# A minibinder against a DUF4402 domain-containing protein

A valine on a β-strand lies amid the binding site on this target, a DUF4402 domain-containing protein from Gammaproteobacteria. A second hydrophobic strand and several loops complete the surface, which the 88-residue minibinder meets with its second and third helices. All structures and changes in binding here are computed, not measured.

Target sequence: MTSCLPRILAGVALASMVVPASLAQASVAIDNVQSLSFGSFVAGNSGSVTVSTNGNRNAGGGVVLIPSSQGTAAQFTVSGDPNATYTIQLPGNDFVSLKGSGIDMFINNFLSTPSGAEGQLGAGGSQALSVGGTLNVGSDQAHGSYSGTFSVTVSYN

Starting binder: DEEESEEEIEEKMDRILDELLAKIKKHKKWSKLITIAREAFSDEEDYYEIMAEVLEQMLKMIEDEELKKIVKEYTEKFKKEVEKLKKQ

Backbone model:
Amino acid sequence: MTSCLPRILAGVALASMVVPASLAQASVAIDNVQSLSFGSFVAGNSGSVTVSTNGNRNAGGGVVLIPSSQGTAAQFTVSGDPNATYTIQLPGNDFVSLKGSGIDMFINNFLSTPSGAEGQLGAGGSQALSVGGTLNVGSDQAHGSYSGTFSVTVSYN
Amino acid sequence: DEEESEEEIEEKMDRILDELLAKIKKHKKWSKLITIAREAFSDEEDYYEIMAEVLEQMLKMIEDEELKKIVKEYTEKFKKEVEKLKKQ
């Protein structure tokens, strides 16, 4: 019998990033308040699941999404000096994977709102930061729960 | 039908899926998808509701009109049985 590995995935990626000790003089902080989740889906062939920064989910290739098991964008609170601007650094392609019962699935094309150097704390010294990405799903991906972590780095401009 | 037991409704839903698989056997992509979904979700309490969602999403992706007609017919039959189960 050729292998027939069913596919079910509830991926949860949780990340927090603290400014390294070598940057102790910079005091912009980031707290994770909601994980990145791709929800549940099944795949008859390889494909992808994309979660946008507003939480909307789209499938590519052989992936079929389970609507009742929605995804979520990761949500962070960035805190620091009122009105300060900051830069957001996200993981590059092929650095972050979800691990579970089968082959690792990579998360690529991380994106955020705000993005790049466009972060700006409000008058109260905070700003919400949303992060999405694209999960790559293999053609014979074993079913089960997959999870992992990723880092988001913020720094004053 | 309110007179049917939960077990009888579930057996009927399983037969609908078996018949659908037999009818679409030549369409390996879609028959594989259904087979994988049944294996992946078979132990879930909401198994039949999940399978209805899979069939509906699958239906939206099918481009072949003859295939789409077949899958639509079986999806409607299946959803009727799921509704009976939800009322029990």

Each trial edits the parent sequence, meaning the best design so far, and is judged against it. Edits always refer to binder residues.

## Helix 2 and the surface around target Val42

Trial 1 makes A40G in helix 2, where Ala40 rests against target His143. Against the parent sequence, A40G is predicted to give a better binder, and it is carried forward. Gly40 only grazes target Ile8 and His143. Removing the methyl group may let the helix settle more comfortably, though these faint contacts do not establish why.

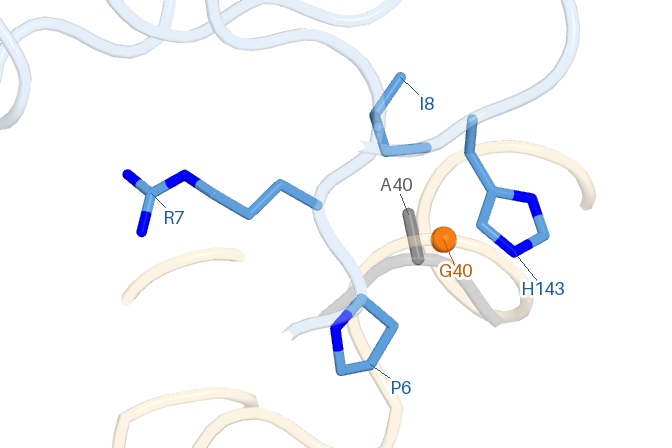
A40G near target Pro6, Arg7, Ile8 and His143, with the old side chain in gray, the new in orange and target residues in blue. In every panel, a dashed line is a polar contact in that particular model; a bond that most other predictions lack is treated as absent in the text.

Trial 2 makes K32V+E39D in helix 2. Lys32 lies against target Gly44, hydrogen-bonds to its backbone and forms a salt bridge with target Asp140, while Glu39 brushes target His143. In the prediction, the pair seems to hurt binding badly and is dropped. The binder shifts, Val32 has no lasting contact, and Asp39 still brushes His143. Losing lysine's reach and charge is the likelier cause, although neither edit is tested alone.

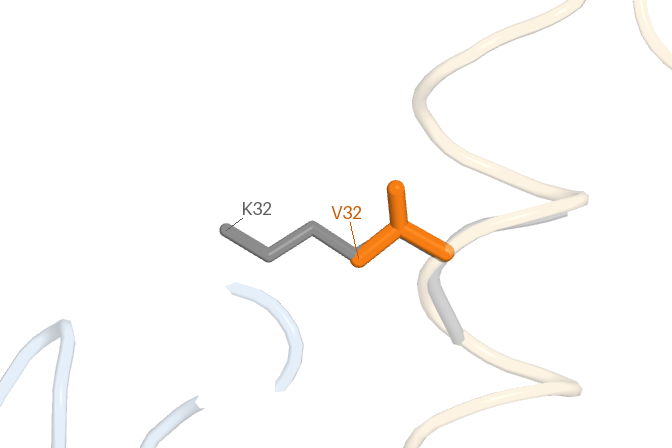
K32V, with the old binder laid onto the new pose and no target residue close enough to draw.

Trial 3 makes A37F+F41I. Ala37 sits against target Val42, and binder Phe41 against target Ile8 and Ile66. The pair is set aside because it is predicted to impair binding severely. No reliable bound arrangement emerges. A phenyl ring may not fit where alanine's methyl meets the strand, but the loss of the ring at position 41 could also contribute.

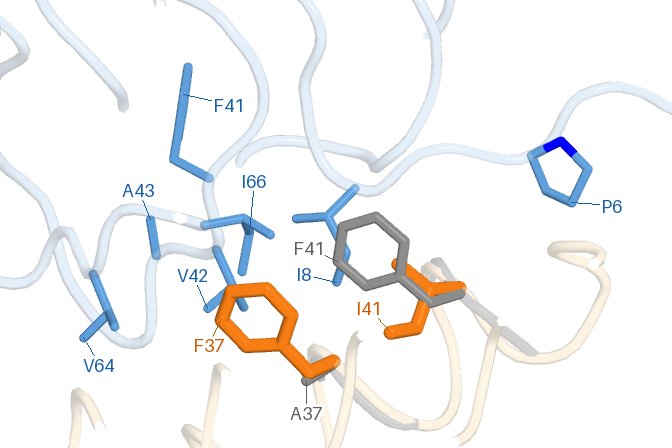
A37F+F41I laid onto the earlier design's pose, with target residues including Ile8, Val42, Val64 and Ile66.

Trial 4, I36M+A37W, changes two helix 2 residues that both lean on target Val42. Here predicted binding suffers greatly, and the parent sequence stays. The binder cannot be placed with confidence. Crowding at position 37 would explain both this result and the previous one, though methionine's share is unknown.

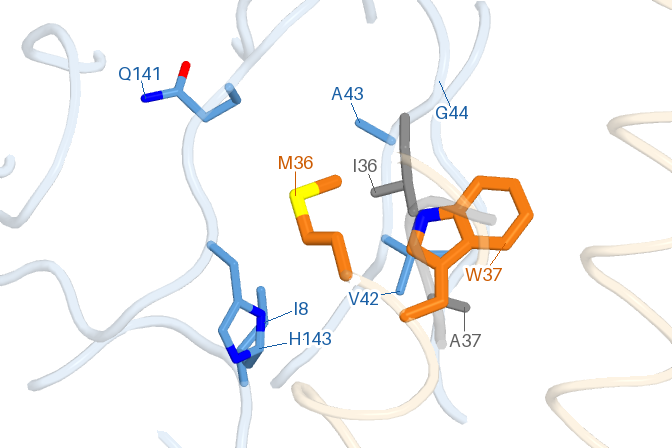
I36M+A37W with target residues including Val42, Ala43, Gly44 and His143.

Trial 5 makes L33F+D43N. Leu33 in helix 2 spans target Val42 and Val64, while Asp43, in a binder loop, has no stable partner. Compared with the parent sequence, the result is predicted to be a much poorer binder and is discarded. Phe33 still meets both valines and Asn43 remains free, but the binder moves. Its Phe41 gains target Val42, while Ile36 leaves that valine, Ile50 leaves target Ile66, and Lys32 loses its hydrogen bond to target Gly44. The larger ring probably levers its neighbors out of position.

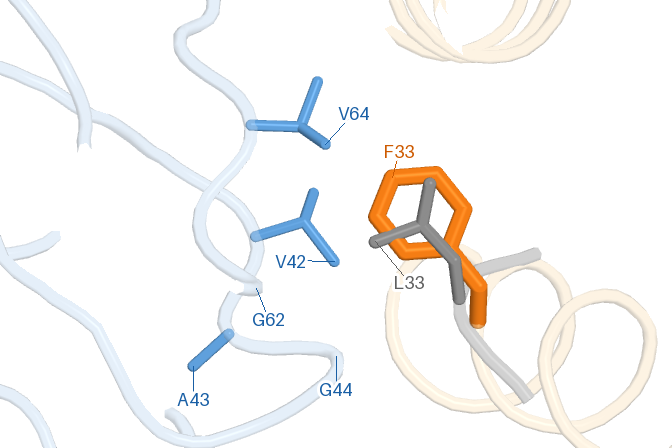
L33F with target Val42, Ala43, Gly44, Gly62 and Val64.

## The rim at target Gly44 and Gly62

Trial 6 makes M61R in helix 3, where Met61 covers target Val64. This edit seems to hurt modelled binding and is not kept. Arg61 hydrogen-bonds to the backbone of target Gly61 and Val63, but the Val64 contact disappears, as does that of binder Ile50 with target Ile66. Hydrogen bonds must compete with water, and these apparently do not repay the lost hydrophobic packing.

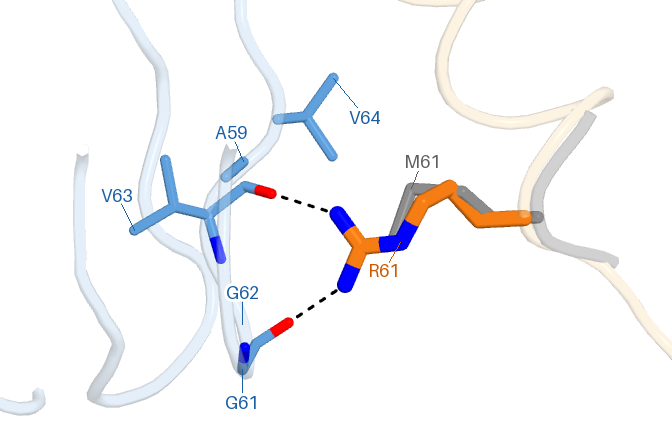
M61R with target Ala59, Gly61, Gly62, Val63 and Val64.

Trial 7 makes S5E+K29F, in helices 1 and 2 respectively. Neither original residue touches the target consistently. The pair joins the parent sequence because it is predicted to improve binding. Phe29 lies against target Gly44 and Gly62, Glu5 makes no steady contact, and binder Val54 loses target Val42. Glycines leave their backbone accessible to a flat ring, so Phe29 is the plausible source of the gain, although the trial does not isolate it.

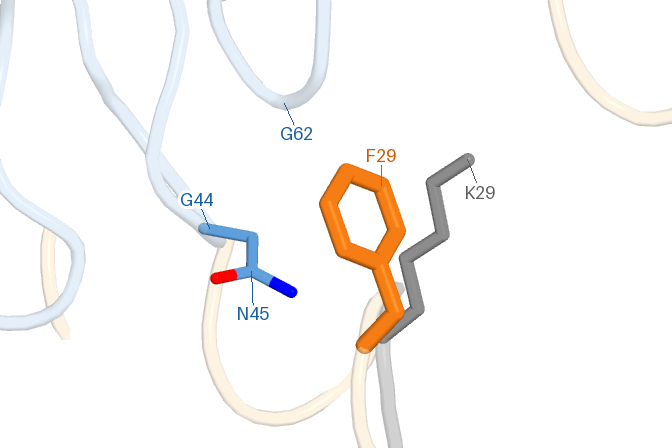
K29F with target Gly44, Asn45 and Gly62.

Trial 8 makes F29I+E39Y, replacing the ring on target Gly44 and Gly62 and the glutamate that skims target His143. Computed binding suffers, so neither edit is retained. Ile29 meets target Gly44 and Asn45 but not Gly62, and Tyr39 only skims His143. Binder Val54 regains target Val42, but Lys32 loses its hydrogen bond to Gly44 and Ile50 loses target Ile66. A branched side chain may bridge the two glycine loops less well than a ring.

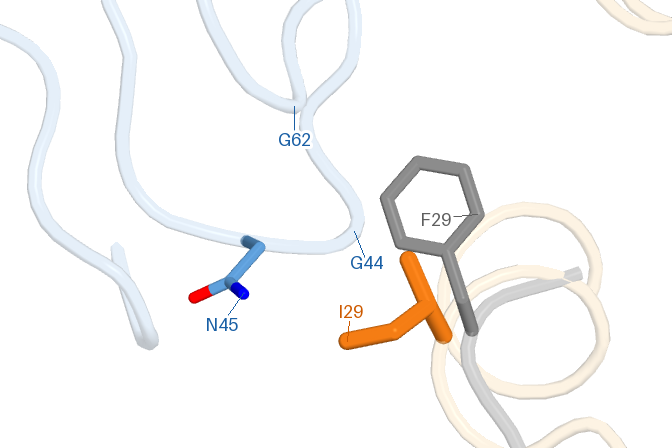
F29I with target Gly44, Asn45 and Gly62.

## The binder loop and the target's N-terminus

Trial 9 makes E44A+E45D in the loop between helices 2 and 3. Glu44 touches target Leu5 and Pro6, and Glu45 touches target Ser3. Against the parent sequence, binding is predicted to be about the same, and the edits are not adopted. Neither new residue holds a contact, which suggests that these interactions with the target's N-terminus contribute little.

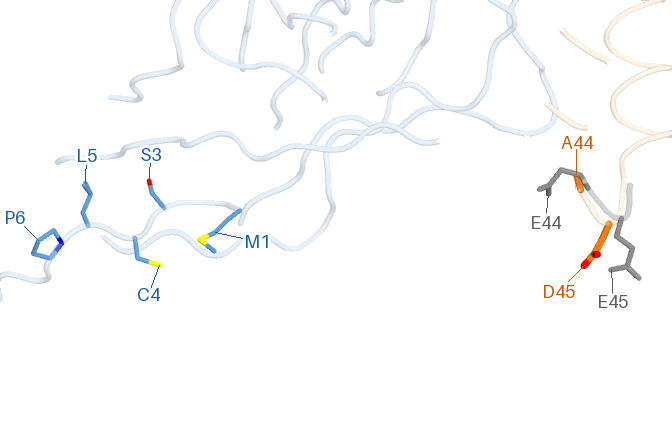
E44A+E45D with target Met1, Ser3, Cys4, Leu5 and Pro6.

Trial 10 makes G40E+D46E. Gly40 lightly touches target Pro6 and His143, and the loop residue Asp46 grazes target Leu5. The combination seems to hurt predicted binding greatly and is dropped. Glu40 makes only glancing contact with His143, and Glu46 has no steady partner. Such small contact changes do not explain so large a loss, though a long, charged residue may be unwelcome where glycine already outperforms alanine.

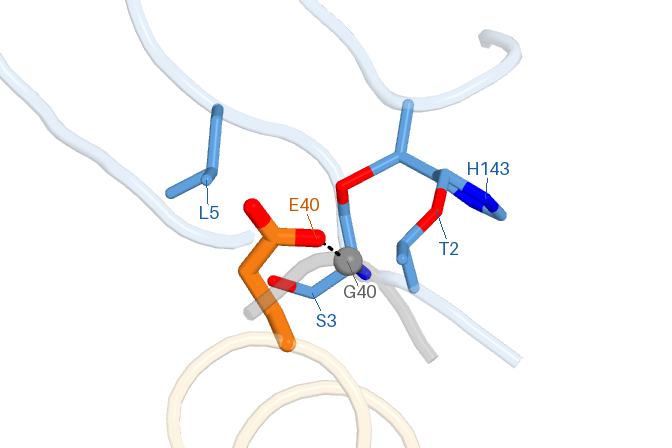
G40E with target Thr2, Ser3, Leu5 and His143.

## The two strands and the loop at target Ser68

Trial 11 makes E53L+Q57F in helix 3. Glu53 lies along target Pro67 and Ser68, hydrogen-bonding to the serine's backbone and side chain, while Gln57 rests on target Val64 and Pro67. The pair is rejected because it is expected to impair binding severely. No dependable complex is obtained. Leucine cannot replace glutamate's hydrogen bonds, and phenylalanine may be too bulky at position 57, so either edit could be responsible.

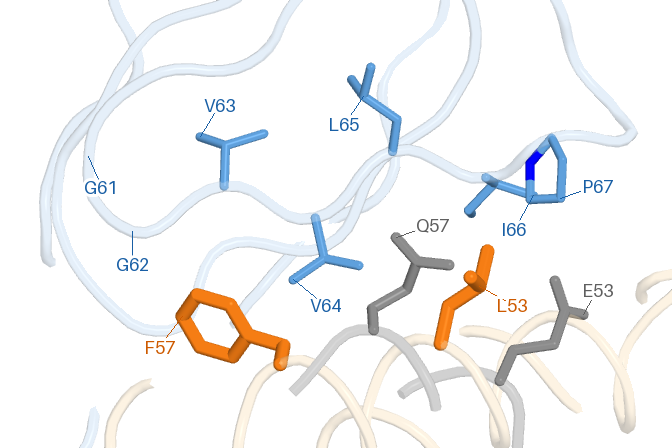
E53L+Q57F with target residues including Val64, Leu65, Ile66 and Pro67.

Trial 12 makes I36V+S42A in helix 2. Ile36 contacts target Val42, whereas binder Ser42 has no persistent contact. With these edits predicted binding improves, and both are carried forward. Val36 just reaches target Ala43, and Ala42 stays off the target, so added contact does not explain the gain. A smaller residue at position 36 may ease the fit, or alanine may stabilize the helix.

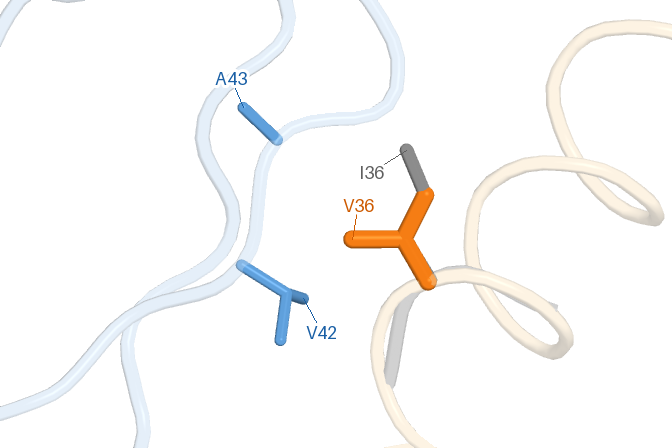
I36V with target Val42 and Ala43.

Trial 13 makes L33F alone, with Leu33 now nestled against target Val42, Ala43 and Val64. Relative to the parent sequence, it is predicted to yield a far poorer binder and is not kept. The variant has no trustworthy placement on the target. The edit is thus damaging without D43N, probably because the space over the valines cannot accommodate a rigid ring.

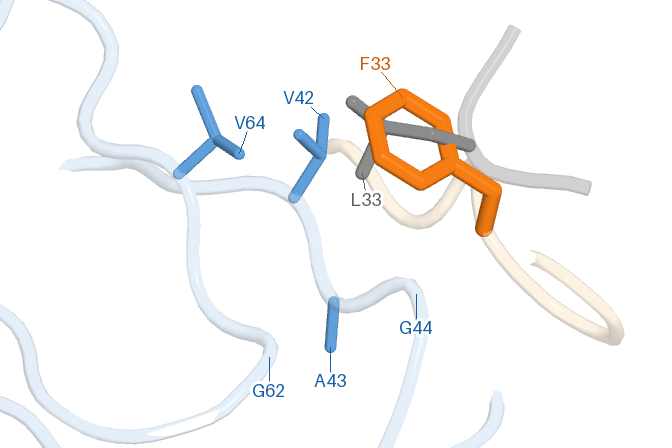
L33F with target Val42, Ala43, Gly44, Gly62 and Val64.

Trial 14 makes A37I+E53F. Ala37 faces target Val42, and Glu53 contacts target Pro67 and hydrogen-bonds to target Ser68. As modelled, the pair seems to hurt binding severely, and the parent sequence stands. The bound position is again uncertain. Crowding at Val42 and loss of the serine hydrogen bonds are both plausible, and this trial cannot separate them.

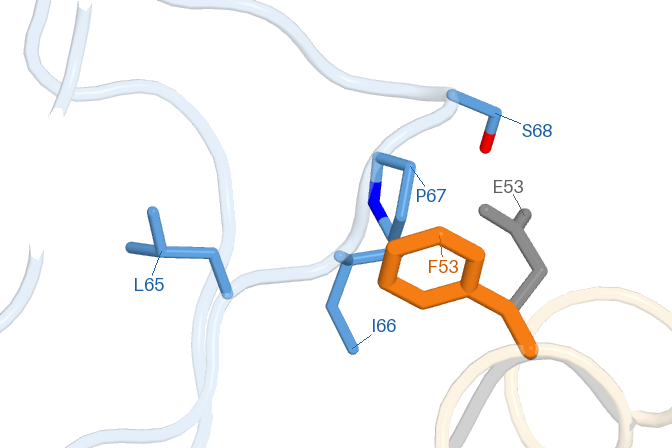
E53F laid onto the earlier design's pose, with target Leu65, Ile66, Pro67 and Ser68.

Trial 15 makes L33I+F41W. Leu33 covers target Val42, Ala43 and Val64, while binder Phe41 now only brushes the target's own Phe41 and Ile66. The pair is passed over because it hardly moves predicted binding. Ile33 keeps both valines and exchanges Ala43 for target Gly44, and Trp41 reaches target Ile8, Val42 and Ile66. Isoleucine probably fits because it matches leucine in size. Tryptophan's wider contact brings no net gain, though the two edits could offset each other.

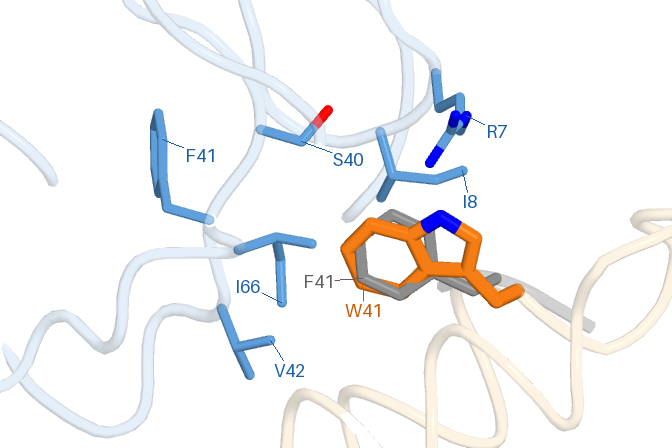
Binder edit F41W with target residues including Ile8, Phe41, Val42 and Ile66.

Trial 16 makes F41L+I50L. Binder Phe41 grazes target Phe41 and Ile66, and Ile50 in helix 3 presses against that same isoleucine. Predicted binding is essentially unaffected, and the parent sequence is retained. Leu41 now sits against Ile66, Leu50 only skims target Ile66 and Ser68, and binder Leu33 gains target Gly44. Firmer contact from position 41 may make up for looser contact from position 50.

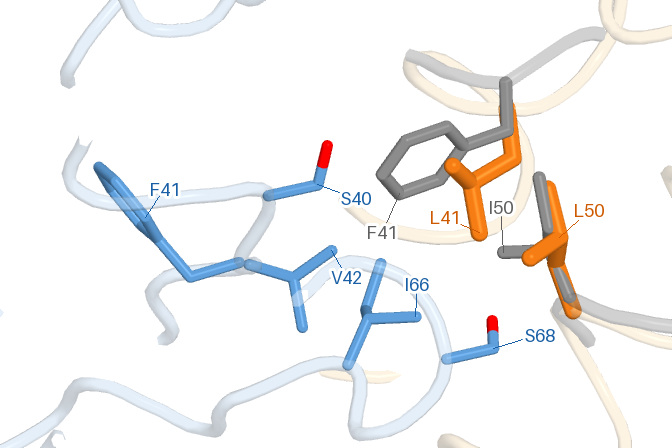
F41L+I50L with target Ser40, Phe41, Val42, Ile66 and Ser68.

## The interface as a whole

The best design carries S5E+K29F+I36V+A40G+S42A. It is predicted to bind far better than the starting binder, and its interface is modelled with confidence.

Final binder: DEEEEEEEIEEKMDRILDELLAKIKKHKFWSKLITVAREGFADEEDYYEIMAEVLEQMLKMIEDEELKKIVKEYTEKFKKEVEKLKKQ

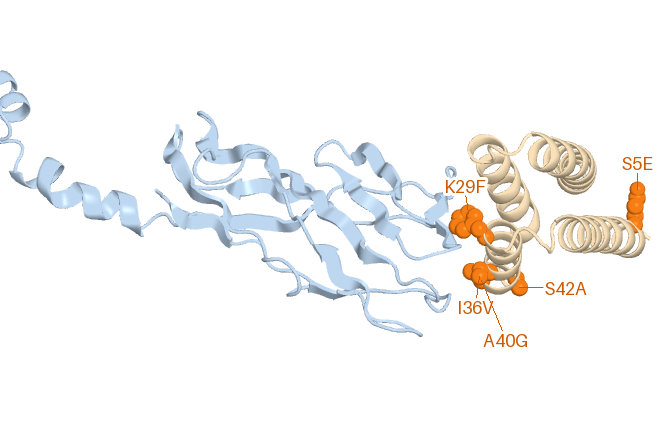
The final complex, with the target in pale blue, the binder in pale orange and side chains that differ from the start as orange spheres.

The predictions favor a closely fitted hydrophobic center over target Val42 and Val64. That means leucine, or perhaps isoleucine, at binder position 33, alanine at 37, and methionine rather than arginine at 61. Nearby they favor glycine at 40, and valine at 36 together with alanine at 42.

Around that center, they favor phenylalanine at binder position 29 against the target's glycine loops, Lys32 paired with target Asp140, Glu53 hydrogen-bonded to target Ser68, and Gln57 over target Val64 and Pro67. The evidence for these positions, as for Ala37, comes from paired edits. Binder positions 41 and 50 accept some hydrophobic alternatives near target Ile66, and loop positions 44 and 45 appear tolerant.

The predictions argue against phenylalanine at 33, extra bulk at 37 or 40, and trading the polar side chains at 32 and 53 for hydrophobic ones.